# Shaping a helical minibinder against a YbaB/EbfC protein

The target is a protein of the YbaB/EbfC DNA-binding family from Micromonosporaceae, and the sequence used here may represent one domain of it. The binding site runs along its long N-terminal helix and extends to a shorter helix near the C-terminus, mixing aromatic and alanine-rich surfaces with charged side chains.

Target sequence: MWSDEAALDAAARRLDDWEAGFADRAQRARSLAARMRKLTGTAQSPDRSITATVDSSGRLLDLRLDESTRQHSAAQTARQVLATTRAAHADLLRQVTDATRDTLGDDPAGQAVIDAYRPGPGGTGA

The binder has 93 residues and three helices.

Starting sequence: MSDREELFEPDEEFEEIFRRYLEAMRAAETDDEREKIKRKWEKLLDRYQERLNDEIDREARRAGSDGDEAIDVIISQLSSFADRLEAMKAAIR

All structures and binding outcomes here are computer predictions, with none measured in an experiment. Each step introduces mutations into the template, meaning the best design so far, and is judged against it. Mutations always refer to the binder.

## The central patch and its flanks

Step 1 introduces D57->K/I74->T/L78->W, and predicted affinity decreases sharply. Binder L78 rests against target F22, R25 and A26; tryptophan keeps these neighbours and extends to A29, D107 and A109. Binder K57 settles against target A112, while T74 largely gives up the isoleucine's hold on target A109. The indole may be too bulky, or the lost hydrophobic contact costly, but the effects cannot be separated.

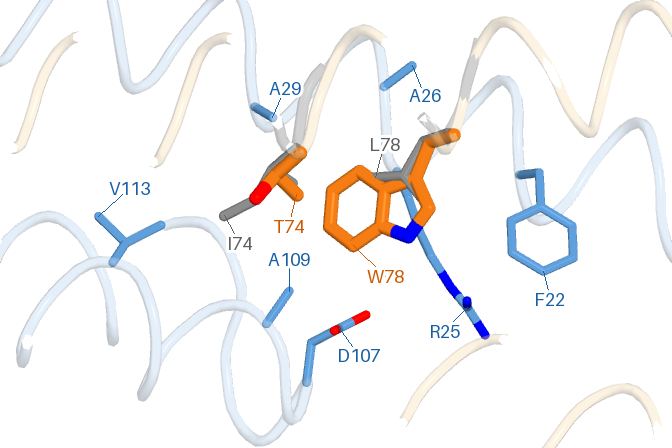
L78->W and I74->T beside target F22, R25, A26 and A109, with old side chains in gray, new ones in orange and target residues in blue. The close-ups each come from a single predicted structure, whose polar contacts are dashed; the text counts only contacts that most of the models share.

With Y21->R/F81->Y in step 2, the design comes out far behind in the prediction. Originally, binder Y21 only grazes target A10 and A11, and binder F81 lies against target F22. Both mutations add polarity, but the variant cannot be placed reliably on the target, so there are no new contacts to interpret.

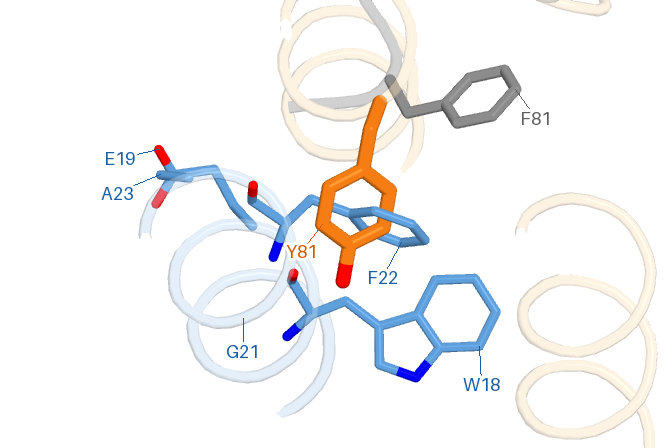
F81->Y near target W18, E19 and F22, with the variant superimposed on the template's pose.

Step 3 makes M25->L/R61->Y, and the modelled interface deteriorates. The shorter leucine no longer reaches target W2 and just brushes A7. Binder Y61 stays against target A112 and D115, but replaces the arginine's salt bridge to D115 with a hydrogen bond. A neutral donor is plausibly a poorer partner for this carboxylate, although the lost W2 contact could also matter.

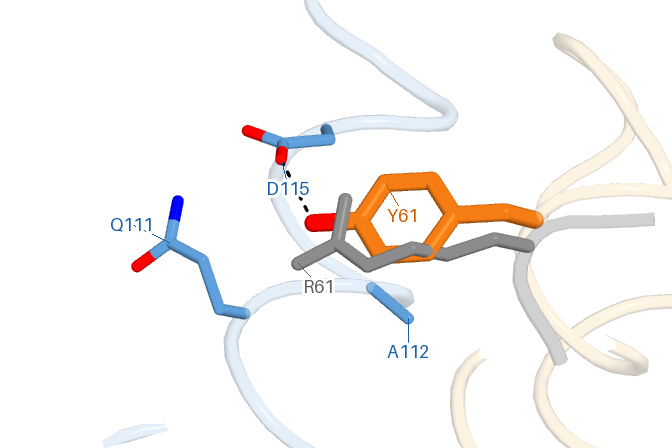
R61->Y with target Q111, A112 and D115.

In step 4, L45->F/K89->R increases predicted affinity and becomes the template. Binder L45 touched target R14 and W18, whereas phenylalanine concentrates on W18, pairing two aromatic side chains. Binder R89 gives up the lysine's salt bridge to target E19, but keeps the one to D16, stays against L15 and reaches A12. Binder M88 also takes up contact with target L15, while a few contacts elsewhere lapse. Better nonpolar packing may explain the gain, though neither mutation is tested alone.

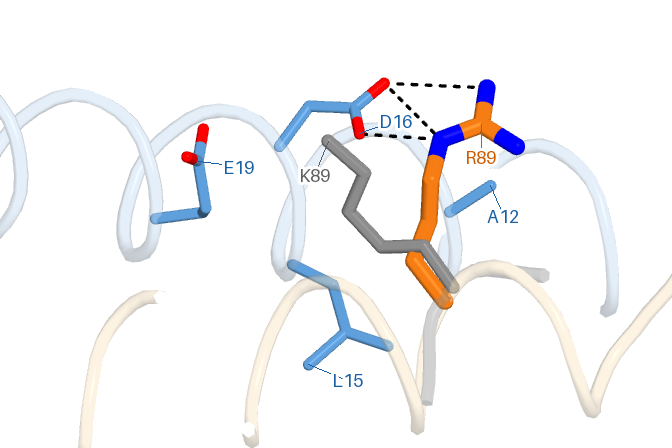
K89->R with target A12, L15, D16 and E19.

## The aromatic face of the long helix

Step 5 brings W41->V/L52->E/S79->A, and the modelled interface deteriorates badly. Binder V41 still meets target W18, with a much smaller side chain. Glutamate at 52 abandons the leucine's contact with target F22, and alanine at 79 cannot make the serine's hydrogen bond to target R30. The binder shifts, and its first helix loses contact with target L8, A11 and W18. Several supports have probably been weakened together.

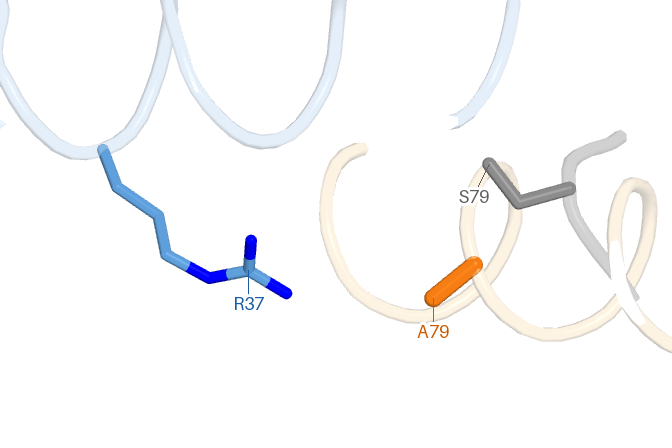
S79->A near target R37, with the template superimposed on the variant's pose.

After F14->W/I92->T in step 6, predicted affinity decreases. Binder W14 meets target W18 as the phenylalanine did, but T92 loses the isoleucine's grip on target A11 and A12. Alanines offer only a shallow nonpolar surface, which a small polar residue may cover poorly. More distant contacts with target A112 and V113 also disappear.

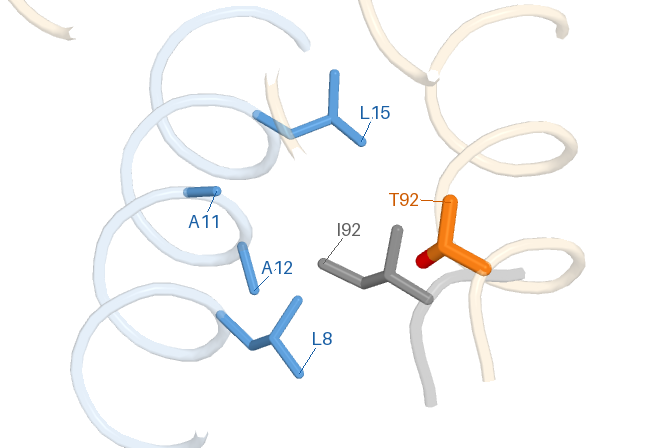
I92->T with target L8, A11, A12 and L15.

Step 7, R26->E/F81->K, leaves predicted affinity essentially unchanged, so the template stays. Binder R26 has little contact with the target in this template, and its replacement puts a negative charge near target D4 at no evident net cost. Binder K81 lies against target F22 as the phenylalanine did. The hydrocarbon portion of lysine may be enough there.

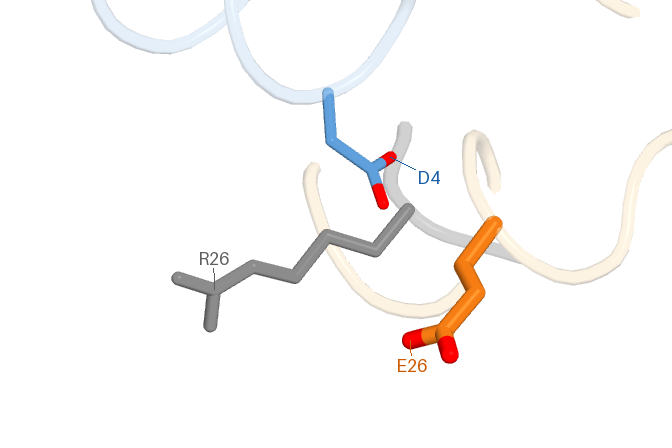
R26->E beside target D4, with the template superimposed on the variant's pose.

Step 8 combines W41->V/S65->M and falls well behind in the prediction. This time binder V41 loses target W18 altogether, as does binder F14. In a binder loop, S65 only skimmed target A116, and methionine finds no stable partner. New hydrogen bonds to target S3 and D4 do not compensate. Both variants carrying V41 fare badly, suggesting that the large tryptophan supports the packing around target W18, although it is never changed alone.

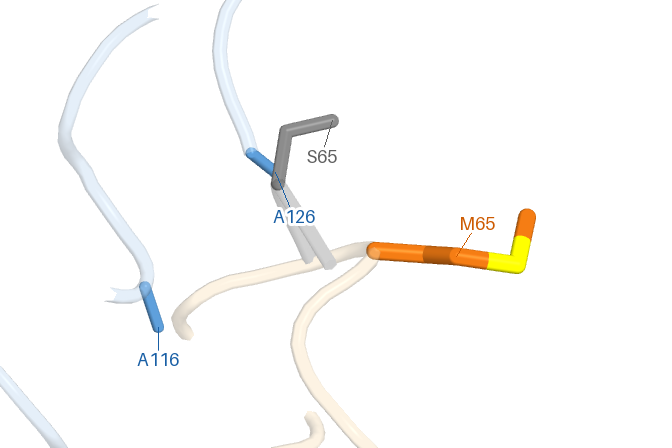
S65->M with target A116 and A126.

For R26->Q/F81->Y/R89->Y, in step 9, predicted affinity drops steeply. Binder Q26 remains at the fringe near target D4, and Y81 preserves the contact with target F22. Binder Y89 covers target A12, L15 and D16 as arginine did, but cannot form the salt bridge to D16. That loss is a likely contributor, though Y81 also appeared in the poorly predicted variant of step 2.

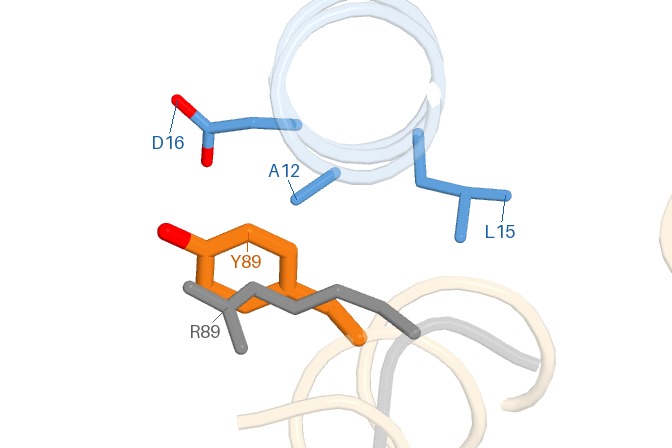
R89->Y with target A12, L15 and D16.

Step 10 makes R34->K/G67->S, and the modelled interface deteriorates markedly. Binder R34 lay against target W2, whereas lysine hydrogen-bonds to S3 instead. Binder S67, like the glycine, hardly engages target A116 and Y117. The whole binder moves, shedding contacts with target L15, F22 and A112. Arginine's flat guanidinium group may suit the tryptophan better, or glycine may permit a backbone shape that serine resists.

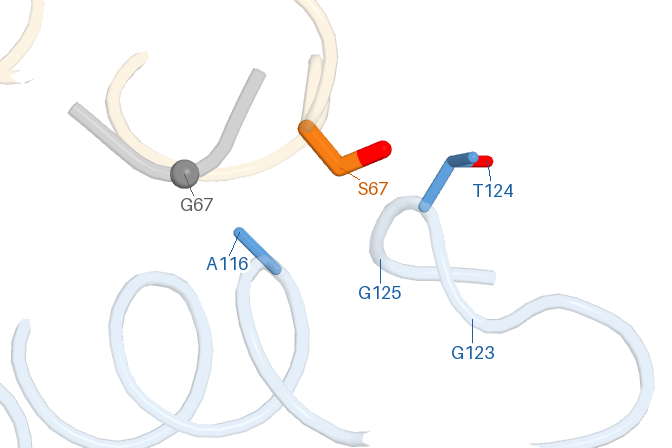
G67->S near target A116, G123, T124 and G125, with the template superimposed on the variant's pose.

## Packing along the binder's helices

In step 11, I75->V/F81->I finishes level with the template in the prediction and is not carried forward. Binder V75 retains the contacts with target A29 and R30, and I81 those with target F22. These smaller hydrophobic side chains appear to cover the same surfaces adequately.

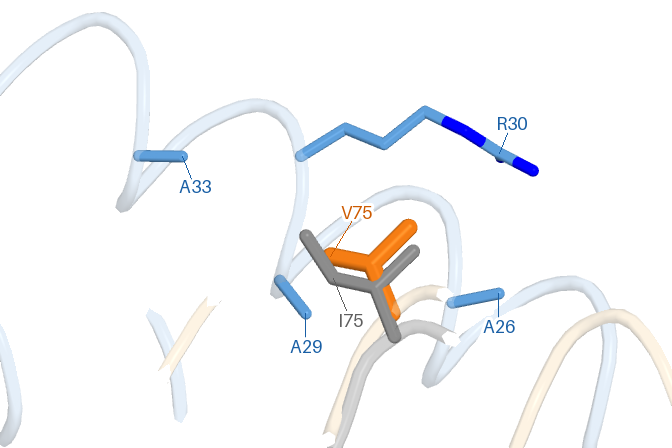
I75->V with target A26, A29, R30 and A33.

Step 12 pairs L78->F/F81->I, with no appreciable change in predicted affinity, and the template is retained. Binder F78 keeps the leucine's neighbours, target F22, R25 and A26, and adds A109, while I81 again meets target F22. Position 78 can therefore accommodate a ring, so any size penalty in step 1 would concern the larger indole.

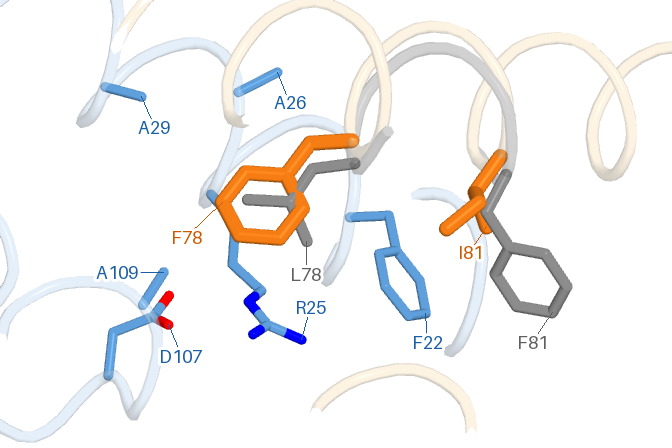
L78->F and F81->I with target F22, R25, A26 and A109.

With I75->V/L78->R in step 13, the design lands far behind in the prediction. Binder V75 keeps target A29 and R30, as it did without evident harm in step 11, which points to the arginine. Binder R78 gains a salt bridge to target D107 but leaves F22, and contacts with target W2, A11 and A12 also vanish. The new ion pair apparently cannot replace hydrophobic packing at the centre of the site.

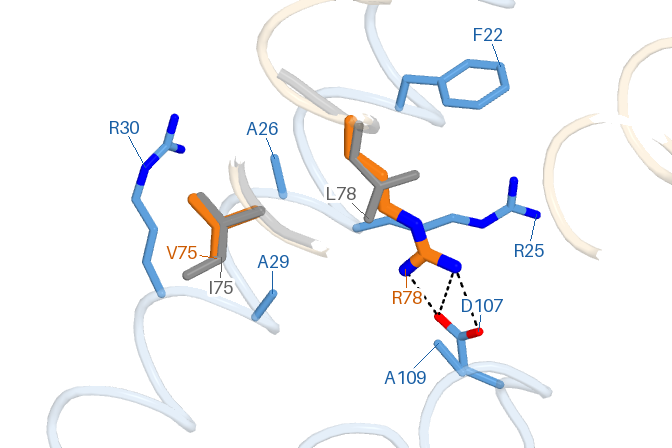
L78->R and I75->V with target F22, R25, A26, A29, R30 and D107.

Step 14 introduces F14->D/F18->M, and predicted affinity decreases greatly. In the template, binder F14 covers target W18, and binder F18 covers target A11 and L15. Neither replacement holds a lasting contact. Aspartate is short and charged, and methionine lacks a ring's broad, rigid face, so the first helix probably loses much of its hydrophobic hold.

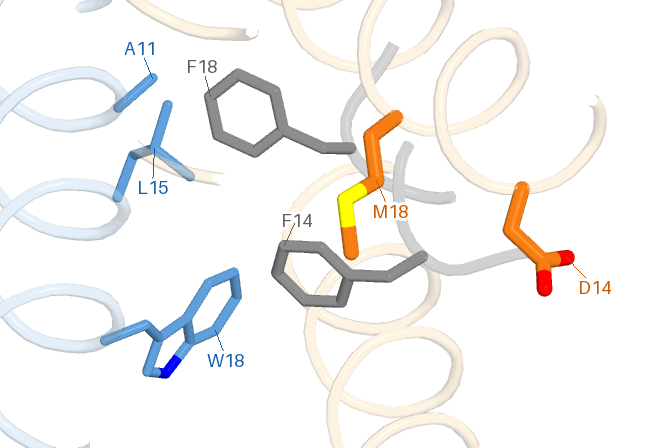
F14->D and F18->M with target A11, L15 and W18.

## The two ends of the third helix

In step 15, D68->E/I71->V/E86->R improves the modelled interface and becomes the template. Binder D68 scarcely reached target S57 and Y117, but the longer glutamate hydrogen-bonds to S56. Binder V71 keeps target A33, M36 and V113 and adds L32. Binder E86 sat close to the like-charged target E19, and arginine turns that likely repulsion into a salt bridge. The charge reversal is an attractive explanation, though all three mutations arrive together.

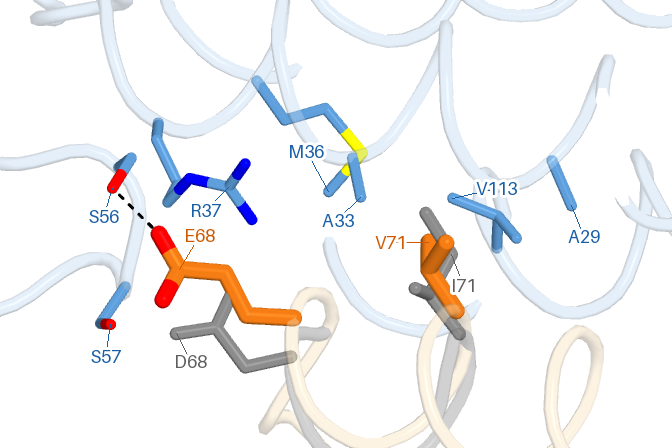
I71->V and D68->E with target A33, M36, S56, S57 and V113.

Step 16, G67->M/A82->R/R86->A, comes out behind in the prediction. Binder M67 fills out the glycine's slight contacts with target M36, A116 and Y117 and reaches V96. However, R82 loses the alanine's contact with target F22, lying against E19 and A23 with its charge near target R30. Binder A86 forfeits the salt bridge to target E19. These costs seem to outweigh any benefit from the added packing.

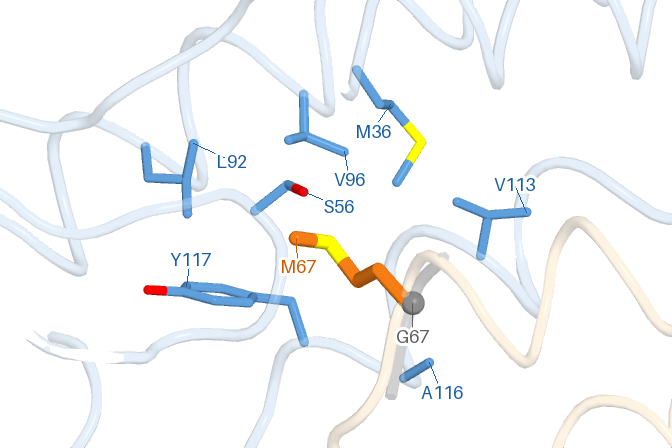
G67->M with target M36, V96, A116 and Y117.

Step 17 makes M25->L/R26->K/V71->I; predicted affinity holds steady and the template stands. Binder L25 trades target W2 for A7, and K26 exchanges the arginine's salt bridge with target D4, present in this template, for contact with L8. Binder I71 keeps target A33 and V113, gaining A29 while losing L32 and M36. The result suggests that valine was not the main benefit in step 15, and that R61->Y was the costlier mutation in step 3.

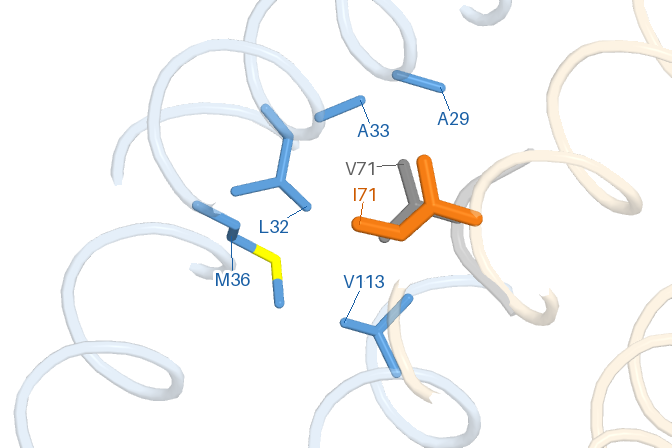
V71->I with target A29, L32, A33, M36 and V113.

After L52->V/E68->A in step 18, the modelled interface is about as good as before, and neither mutation is kept. Binder V52 preserves the leucine's contact with target F22, unlike the glutamate of step 5. Binder A68 loses the hydrogen bond to target S56 and only brushes M36 and Y117. That bond thus seems dispensable, further favoring R86 as the source of the gain in step 15.

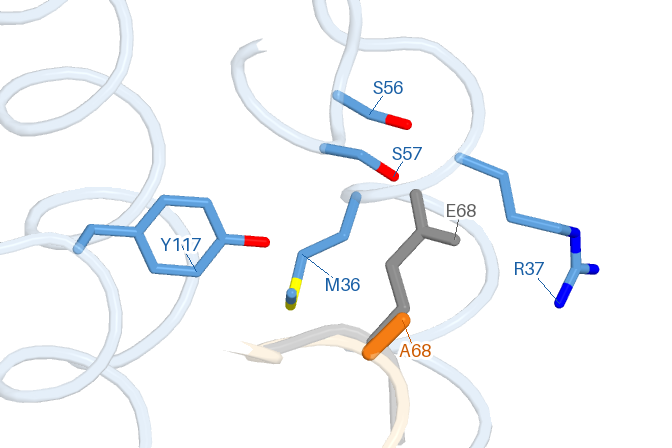
E68->A with target M36, R37, S56, S57 and Y117.

Step 19 introduces D66->I/R89->I, and predicted affinity decreases substantially. The binder's loop residue D66 was marginally in touch with target A116, and isoleucine makes no persistent contact. Binder I89 lies against target L15 and D16 but loses the salt bridge. Binder R93 pairs with D16 instead, without rescuing the result, and binder L52 slips off target F22. Together with step 9, this suggests that position 89 needs a positive charge, though the loop mutation may contribute.

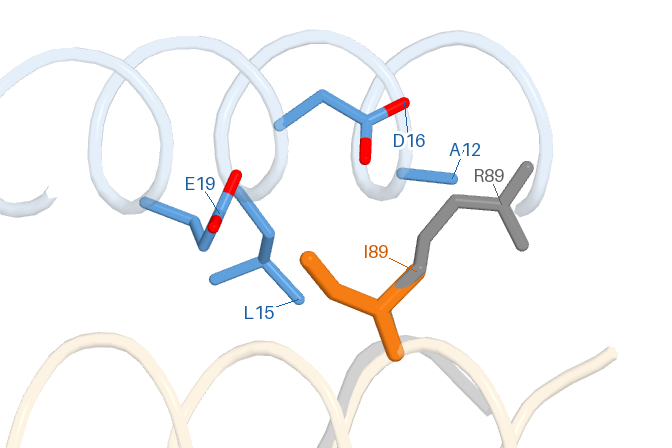
R89->I with target A12, L15, D16 and E19.

## What the target asks of a binder

The best design is the template from step 15, carrying L45->F/D68->E/I71->V/E86->R/K89->R. It comes out far ahead of the starting design in the prediction, and its interface is modelled with confidence.

Final sequence: MSDREELFEPDEEFEEIFRRYLEAMRAAETDDEREKIKRKWEKLFDRYQERLNDEIDREARRAGSDGEEAVDVIISQLSSFADRLRAMRAAIR

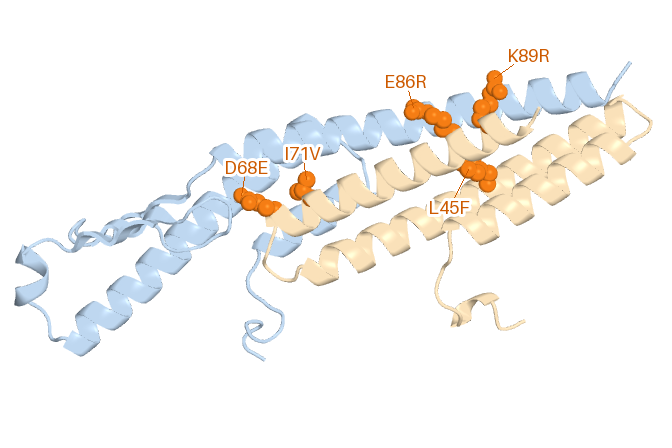
The final complex, with the target in pale blue, the binder in pale orange and side chains that differ from the start as orange spheres.

The predictions favor continuous hydrophobic cover along the target's long helix. Binder F14, W41 and F45 gather around target W18, binder F18 and I92 cover the stretch from target A11 to L15, and binder L52, L78, A82 and L85 meet target F22. Leucine or phenylalanine suits binder position 78, and modest aliphatic residues serve at 52, 71 and 75. Position 81 accepts phenylalanine, isoleucine or lysine, although both variants with tyrosine fare badly.

Around this core, the predictions favor positive side chains facing the target's acids: binder R89 at D16, R86 at E19 and R61 at D115. Binder positions 26 and 68 appear more forgiving. Since mutations come in groups, each preference remains an inference. The changes to avoid, on this evidence, are shrinking the aromatics around target W18, placing charges at binder positions 14, 52, 78 or 82, removing those salt bridges, and accepting a new peripheral contact at the expense of central packing.